# Nanobody variants against a DUF2147 domain

The target is a DUF2147 domain-containing protein from Oceanospirillales.

Target sequence: MIKHTDSVKAGLYCAFTSAVFSALMAPSSYGASGIDGLWDILDDTGTLDTTLHIYQRGDTHQFEGKAVILHRPQDQGAICSGCSGERYNQPIKGMIVLENMEKSPKRNAWYGRVLDPESGKTYSARLVSTNDNNALELCVYIATDRFCLSRQTWTRSKFTLPEG

Starting nanobody, numbered sequentially: QVQLQESGGGLVQAGDSLRLSCAASGRTVSINSMGWFRQAPGKEREFVAASDRTDEYADSVKGRFTISRNNAKNTVYLQMNSLKPEDTAVYYCVASLRSQGFRPSGFENLIYWGQGTQVTVSS

Predicted starting complex, target first:
């Protein structure tokens, strides 16, 4: 119950210290929809790989995701040489890699497109908010989200968004 | 690297049953999900069934086909009952690897396909 209202995380404790934490409630800068915010992706050894910033695109119902931090030294300066159009040979840092993510009317799930920065190809993607909105489950798929090419769990980040 | 080998296809009559098997070999500890797709002549490859977190089925086969999986043998099965001529296709086994990291080596490198087994259902 209380776990699914966390788009406004200042819950009971903020109410307790209402004068101070009401001012701190400017957390409108973090997600309001369940997938907004900064999300950490670990590699298969448990090492930080990438932090994504997921945000609502203007006044639309669509969300985008940017790769805002590449944590591994070997990934610094990485470009998408396989991408087409405007993303061709552009830095992966700051690149929009999730596109057109829209909330399903029937499920606590968001559907859209994901870029594979290795190949430059895009795929269908489903994000599901779990762990009281502290994790996202990603399914990358071609034909149906009933079979995932890739299934990953991303965790809400403690990093702050870089200025820019 | 993972190899998938299908077996159990053949020619049957409408109403018959067949059981397909798909054995995985190689680096099978990395396999996350297994399933089946099919492709009829002149059509795109379509989803049939998967053993993922839960068992999933295409609407056209639900109630007639049953997927099962023996993880100790790295084998997935498709029991196909009440077969119809519309089920005629090449059936492909598919497996996806467990992956983490946004740039593991490309999403297309996480999926493996078998060579396919023909199922033909005559009237």
């Amino acid at each position: 119950m209380i776990k699914h209202t966390d788009s406004v995380k200042a819950g009971l404790y903020c109410a307790f210290t209402s004068a101070v934490f009401s001012a701190l409630m400017a957390p409108s800068s973090y997600g309001a929809s369940g997938i907004d915010g900064l999300w950490d992706i670990l590699d298969d050894t448990g090492t930080l790989d990438t932090t994504l910033h997921i945000y609502q695109r203007g006044d639309t119902h669509q969300f985008e995701g940017k790769a805002v931090i590449l944590h591994r030294p070997q990934d610094q300066g990485a470009i998408c040489s396989g991408c087409s159009g405007e993303r061709y040979n552009q830095p992966i840092k700051g690149m929009i890699v999730l596109e057109n993510m829209e909330k399903s009317p029937k499920r606590n799930a968001w559907y859209g497109r994901v870029l594979d920065p290795e190949s430059g190809k895009t795929y269908s993607a489903r994000l599901v908010s779990t762990n009281d909105n502290n994790a996202l489950e990603l399914c990358v798929y071609i034909a149906t989200d009933r079979f995932c090419l890739s299934r990953q769990t991303w965790t809400r980040s403690k990093f702050t968004l870089p200025e820019g | 690297q993972v190899q998938l080998q299908e077996s159990g296809g053949g020619l049957v009559q409408a109403g018959d049953s067949l059981r397909l098997s798909c054995a995985a070999s190689g680096r099978t500890v990395s396999i996350n999900s297994m399933g089946w797709f099919r492709q009829a002549p002149g059509k795109e490859r379509e989803f049939v069934a998967a053993s993922d977190r839960t068992d999933e089925y295409a609407d056209s086969v639900k109630g007639r086909f049953t997927i099962s999986r023996n993880n100790a043998k790295n084998t997935v099965y498709l029991q196909m009952n009440s077969l119809k001529p519309e089920d005629t296709a090449v059936y492909y086994c598919v497996a996806s690897l467990r992956s983490q990291g946004f740039r593991p080596s490309g999403f297309e490198n996480l999926i493996y396909w078998g060579q396919g087994t023909q199922v033909t259902v005559s009237s």

All structures and effects on binding described here come from computation, not experiment.

## 1. L97->F

Binder L97, in CDR3, only grazes target L149. What does a larger, aromatic side chain do?

Predicted affinity falls. F97 still only grazes L149, while binder S99 loses its hydrogen bond to target S150 and binder R103 leaves target I92. The bulk may disturb the loop.

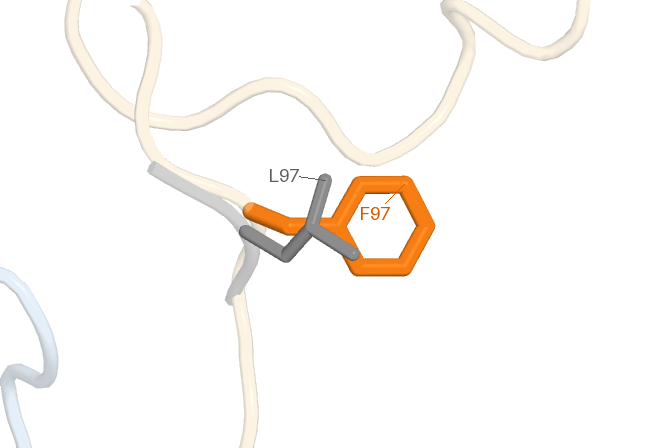
L97->F, with the old side chain gray and the new orange; target residues, blue in these close-ups, are too distant to appear. The close-ups each come from a single predicted structure, whose polar contacts are dashed; some don't hold up in repeat predictions, and the text doesn't count them.

## 2. D59->Y

Binder D59, in CDR2, forms a salt bridge with target R146. Does its charge matter?

The swap is predicted to be tolerated, but is not kept. Y59 hydrogen-bonds to R146 and lies against it, plausibly compensating for the salt bridge.

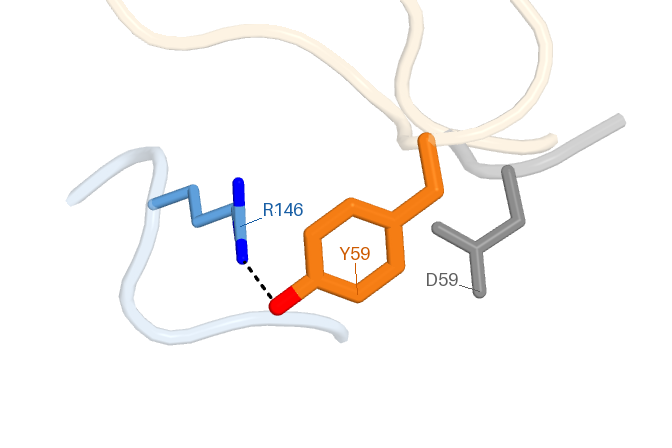
D59->Y beside target R146.

## 3. F107->Y

Binder F107, in CDR3, rests against target V114, D116, Y123, V140 and S150, with a backbone hydrogen bond to D116. What does adding a hydroxyl do?

Predicted affinity rises, and this variant becomes the current lead. Y107 trades V114 for L149, and its backbone now bonds to Y123. A ring with a polar tip may suit this partly polar patch, though no hydrogen bond from the hydroxyl appears.

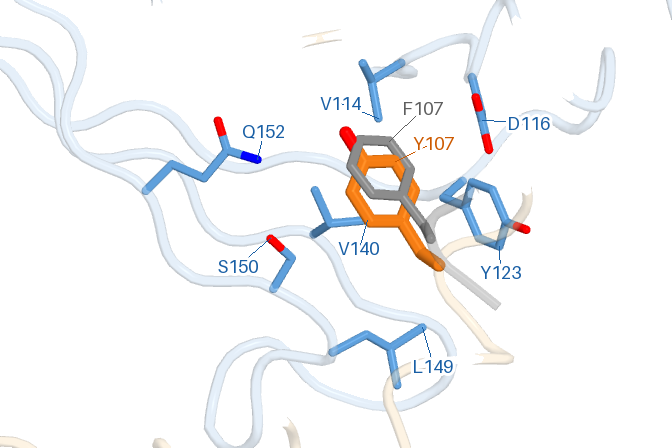
F107->Y among target residues including D116, Y123, V140 and L149.

## 4. S105->A + Y107->D

Binder S105 touches target E118 and bonds through its backbone to D116, while Y107 covers the Y123/V140 patch. How do two smaller residues fare?

The pair is predicted to be severely damaging. Neither new residue holds a steady target contact. Aspartate is probably ill suited to nonpolar surface beside acidic D116, but the swaps' effects cannot be separated.

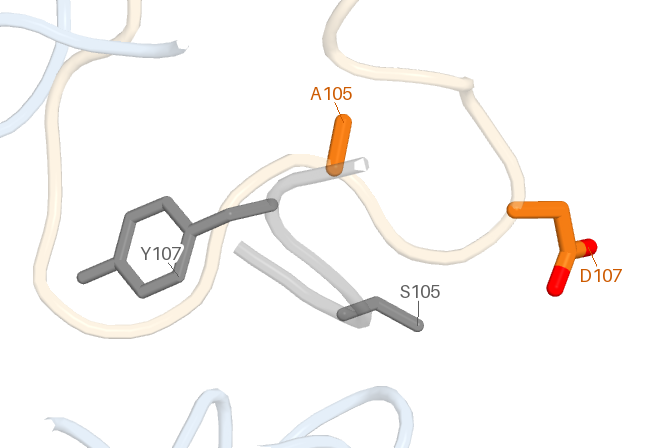
S105->A + Y107->D, with the old binder laid onto the new pose and no target residue near enough to draw.

## 5. Y107->I

Binder Y107 contacts target D116, Y123, V140, L149 and S150. Can a branched hydrophobic residue stand in?

Predicted affinity decreases sharply. I107 loses D116 and S150, and binder F102 loses its hold on target D49, A67 and I92. A broad ring seems necessary both to cover this patch and to position the loop.

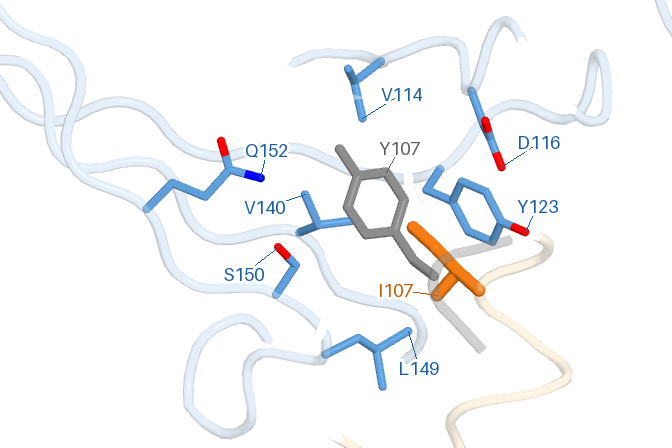
Y107->I near target D116, Y123, V140 and S150.

## 6. R103->F

Binder R103, in CDR3, forms salt bridges with target D75 and E118 and touches I92 and P117. What if it becomes aromatic?

Predicted affinity is essentially unchanged, so R103 stays. F103 nestles against target L70, D75, A78, I92 and P117, and this packing may offset the lost charge pairs.

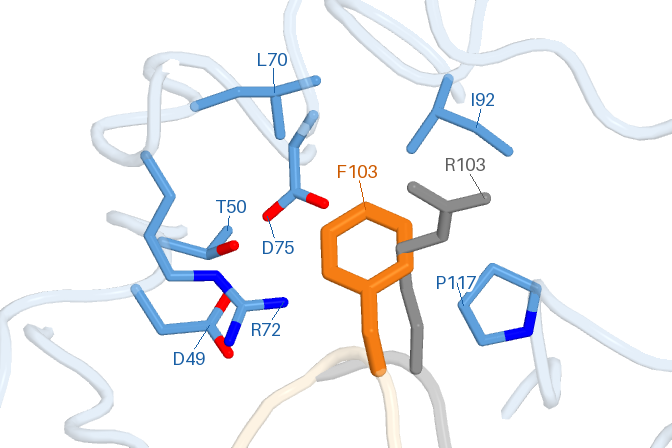
R103->F with target L70, D75, I92 and P117.

## 7. N32->R

Binder N32, in CDR1, brushes target R151 in the current lead. What happens when arginine meets arginine?

The variant comes out level in the prediction and is set aside. R32 lies against R151 and hydrogen-bonds to the backbone of target C148, gains that charge repulsion may cancel.

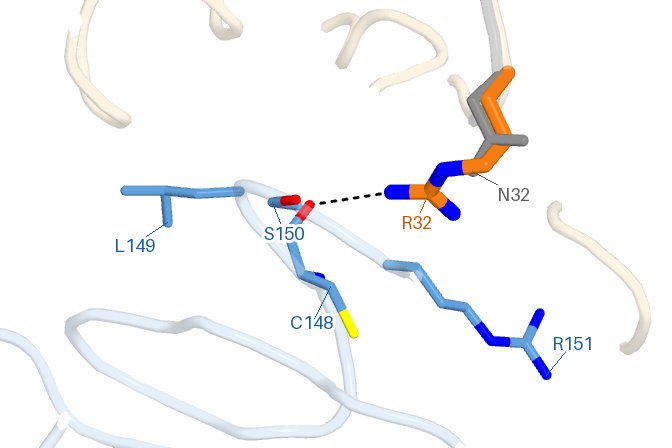
N32->R beside target C148 and R151.

## 8. N32->R + G106->P

Binder N32 brushes target R151, and G106, in CDR3, makes a backbone hydrogen bond to target D116. How does the same arginine fare alongside a proline?

The pair is predicted to be advantageous, and both swaps enter the current lead. R32 repeats its contacts, while P106 gives up the hydrogen bond and rests on target E118. Since N32->R alone is neutral, the gain probably depends on proline, which may stiffen the loop favorably.

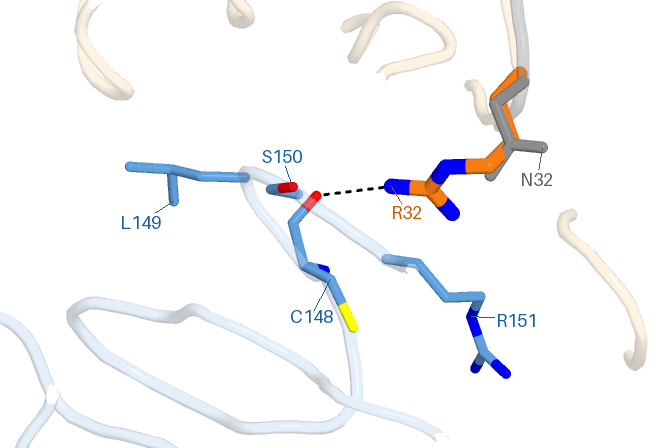
The N32->R swap beside target C148 and R151.

## 9. R32->I + L110->S

Binder R32 contacts target C148 and R151, while L110, in CDR3, skims target L149 and S150. What follows from removing the charge and making L110 polar?

This variant comes out behind in the prediction. I32 keeps R151 but loses the C148 bond, and S110 bonds to the L149 backbone. Hydrogen bonds elsewhere in CDR3 are both gained and lost, so the contacts single out neither swap.

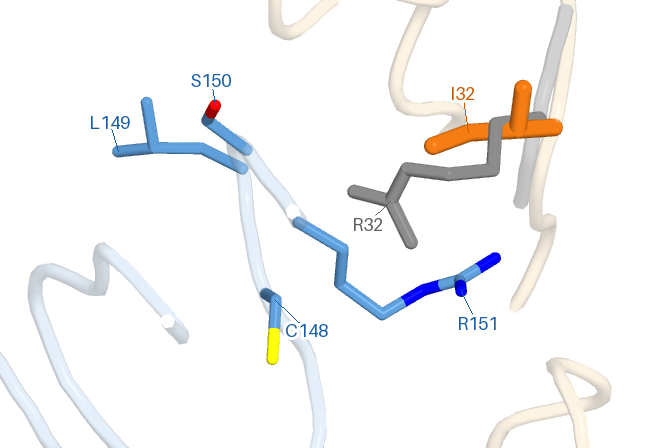
The R32->I swap near target C148 and R151.

## 10. P104->G

Binder P104, in CDR3, has only a glancing contact with target Q152. What does a flexible backbone do here?

Predicted affinity increases, making this the current lead. The G104 backbone hydrogen-bonds to target E118, and binder Q100 and R103 gain backbone bonds to target D44 and D49, respectively. Glycine's freedom, and the amide hydrogen that proline lacks, probably help the loop settle.

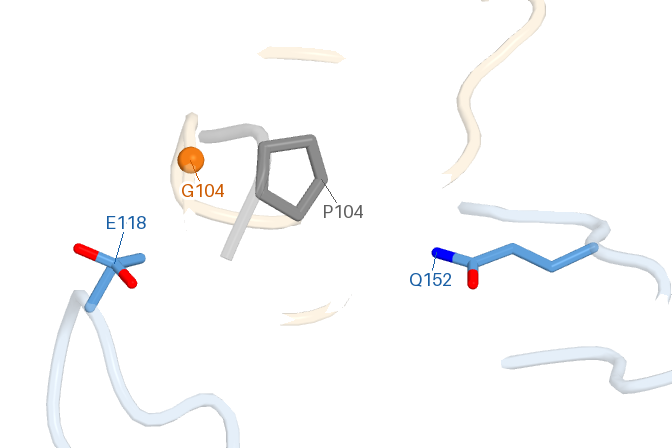
P104->G with target E118 and Q152.

## 11. F102->I + P106->V

Binder F102, in CDR3, sits among target I41, T50, A67, I92, V97 and P117, and P106 touches target E118. Do branched side chains serve?

The pair is predicted to be damaging. I102 no longer reaches A67, I92 or V97, and V106 makes only faint contacts. An underfilled pocket, a looser loop or both could be responsible.

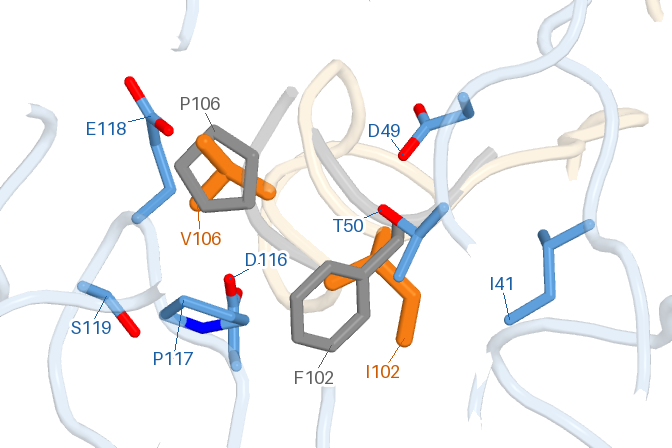
F102->I + P106->V near target I41, T50, P117 and E118.

## 12. D52->A + F102->T

Binder D52, in CDR2, forms a salt bridge with target R151, and F102 fills the pocket around target I41. What happens when both shrink?

Predicted affinity falls steeply. Neither replacement keeps a steady contact, and the nanobody shifts position. Losing a charge pair and a hydrophobic anchor together is the likely cause, with their shares unknown.

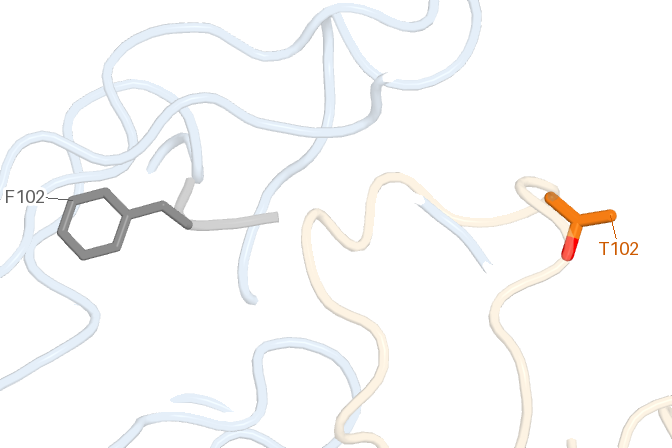
The F102->T swap, with the old binder laid onto the new pose and no target residue close enough to show.

## 13. D59->Y

Binder D59 still pairs with target R146. Does tyrosine behave differently in the current lead?

Again it is predicted to be tolerated, and again it is not adopted. Y59 packs and hydrogen-bonds against R146 as before, apparently an even trade.

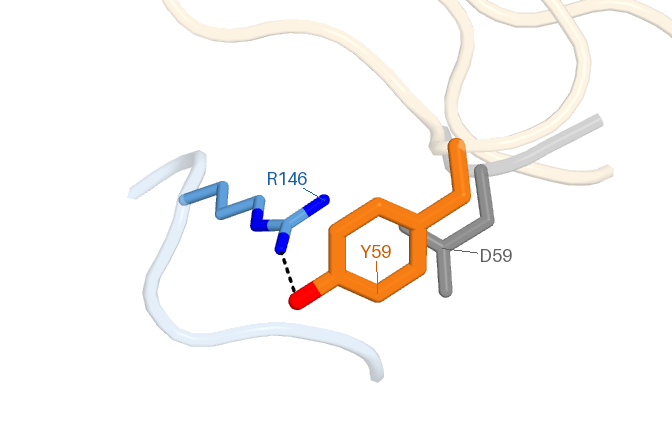
D59->Y next to target R146.

## 14. D59->E

Binder D59 reaches target R146 with a short acidic side chain. What does a longer one do?

Predicted affinity holds steady, and D59 remains. E59 scarcely contacts R146, suggesting that this salt bridge contributes little.

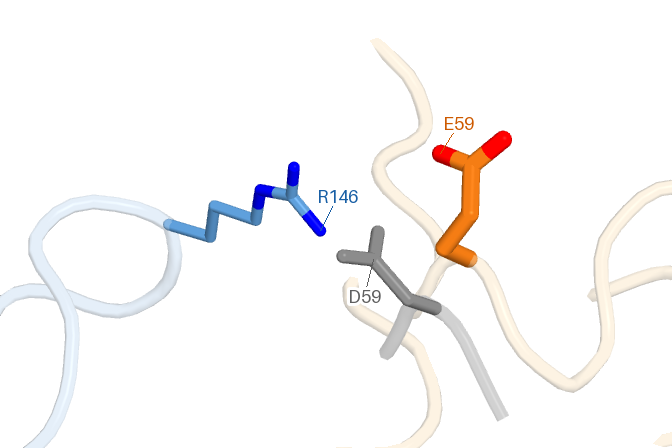
D59->E with target R146.

## 15. G101->I

Binder G101, in CDR3, hydrogen-bonds through its backbone to target Q152 and the L42 backbone. What does adding a side chain do?

The variant comes out far behind in the prediction. I101 touches target L138, but both bonds vanish and the nanobody is displaced. The close backbone approach probably leaves no room for isoleucine.

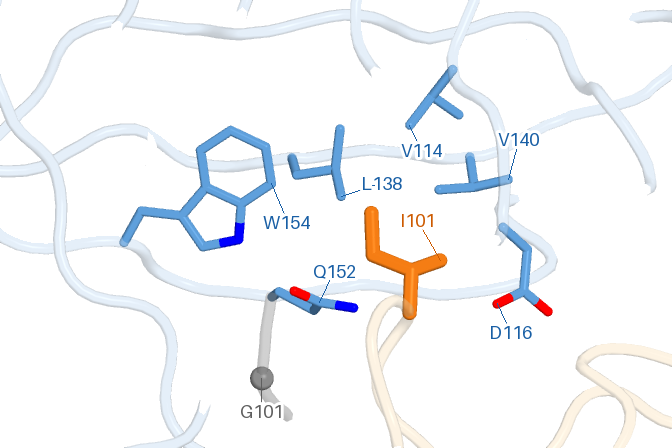
G101->I near target L138 and Q152, with the old binder laid onto the new pose.

## 16. F102->W + Y107->I

Binder F102 occupies the target's I41 pocket, and Y107 contacts target D116, Y123, V140 and S150. What if one ring grows and the other goes?

Predicted affinity decreases. W102 retains the pocket contacts and adds a hydrogen bond to the backbone of target L115, while I107 trades S150 for L149. Isoleucine is the likelier cause given variant 5, but tryptophan is never tested alone.

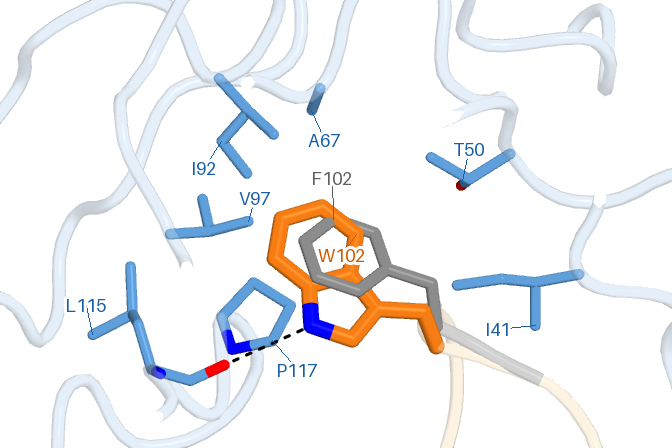
The F102->W swap among target I41, I92, V97, L115 and P117.

## 17. A95->T + Y107->K

Binder A95, in CDR3, grazes target F147, and Y107 lies on the Y123/V140 patch beside acidic D116. How do threonine and a positive charge fare?

The pair is predicted to be highly damaging. T95 has no stable contact, K107 touches only target E118, and the binding pose moves. This fits the other losses of the 107 ring, though T95 may contribute.

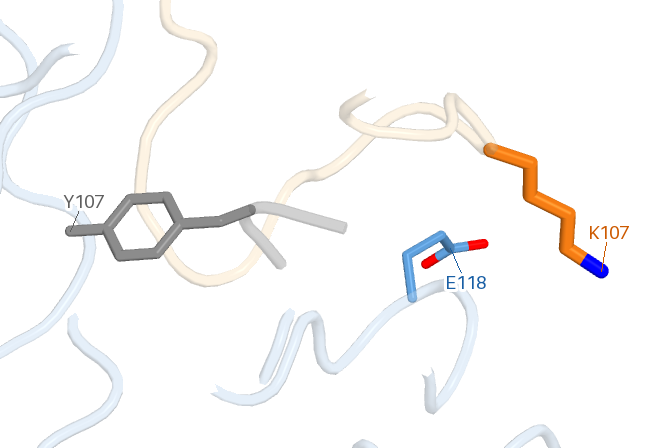
The Y107->K swap near target E118, with the old binder laid onto the new pose.

## What the predictions favor

The best design is variant 10, carrying N32->R + P104->G + G106->P + F107->Y. It comes out far ahead of the start in the prediction, with a confidently modelled interface.

Final sequence: QVQLQESGGGLVQAGDSLRLSCAASGRTVSIRSMGWFRQAPGKEREFVAASDRTDEYADSVKGRFTISRNNAKNTVYLQMNSLKPEDTAVYYCVASLRSQGFRGSPYENLIYWGQGTQVTVSS

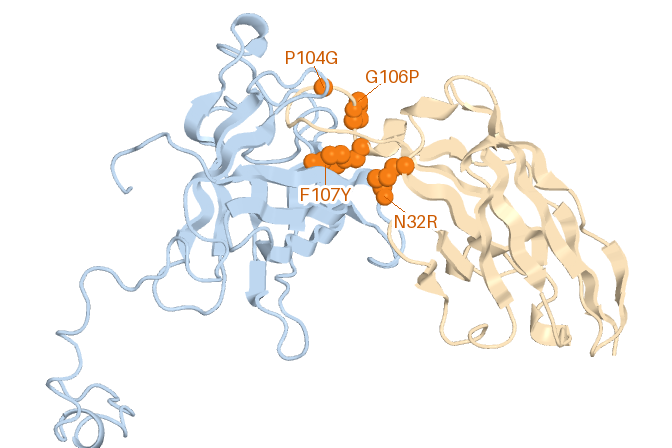
The final complex, with the target pale blue, the binder pale orange and side chains that differ from the start as orange spheres.

The predictions favor a CDR3 with two aromatic anchors: tyrosine at binder 107 on the target's Y123/V140 patch, and a ring at 102 in the I41/I92/V97 pocket, although the evidence for 102 comes from paired swaps. They also favor glycine at binder 101 and 104, for backbone hydrogen bonds, and proline at 106, tested alongside R32.

Binder F37, F47, V94 and I111 surround target F147 in the model, but go untested. The salt bridges of binder D59 and R103 appear replaceable, whereas D52's pairing with target R151 is never tested alone.

The changes to avoid, by these predictions, are bulk at binder 97 or 101, smaller side chains at 102, and aliphatic or charged residues at 107.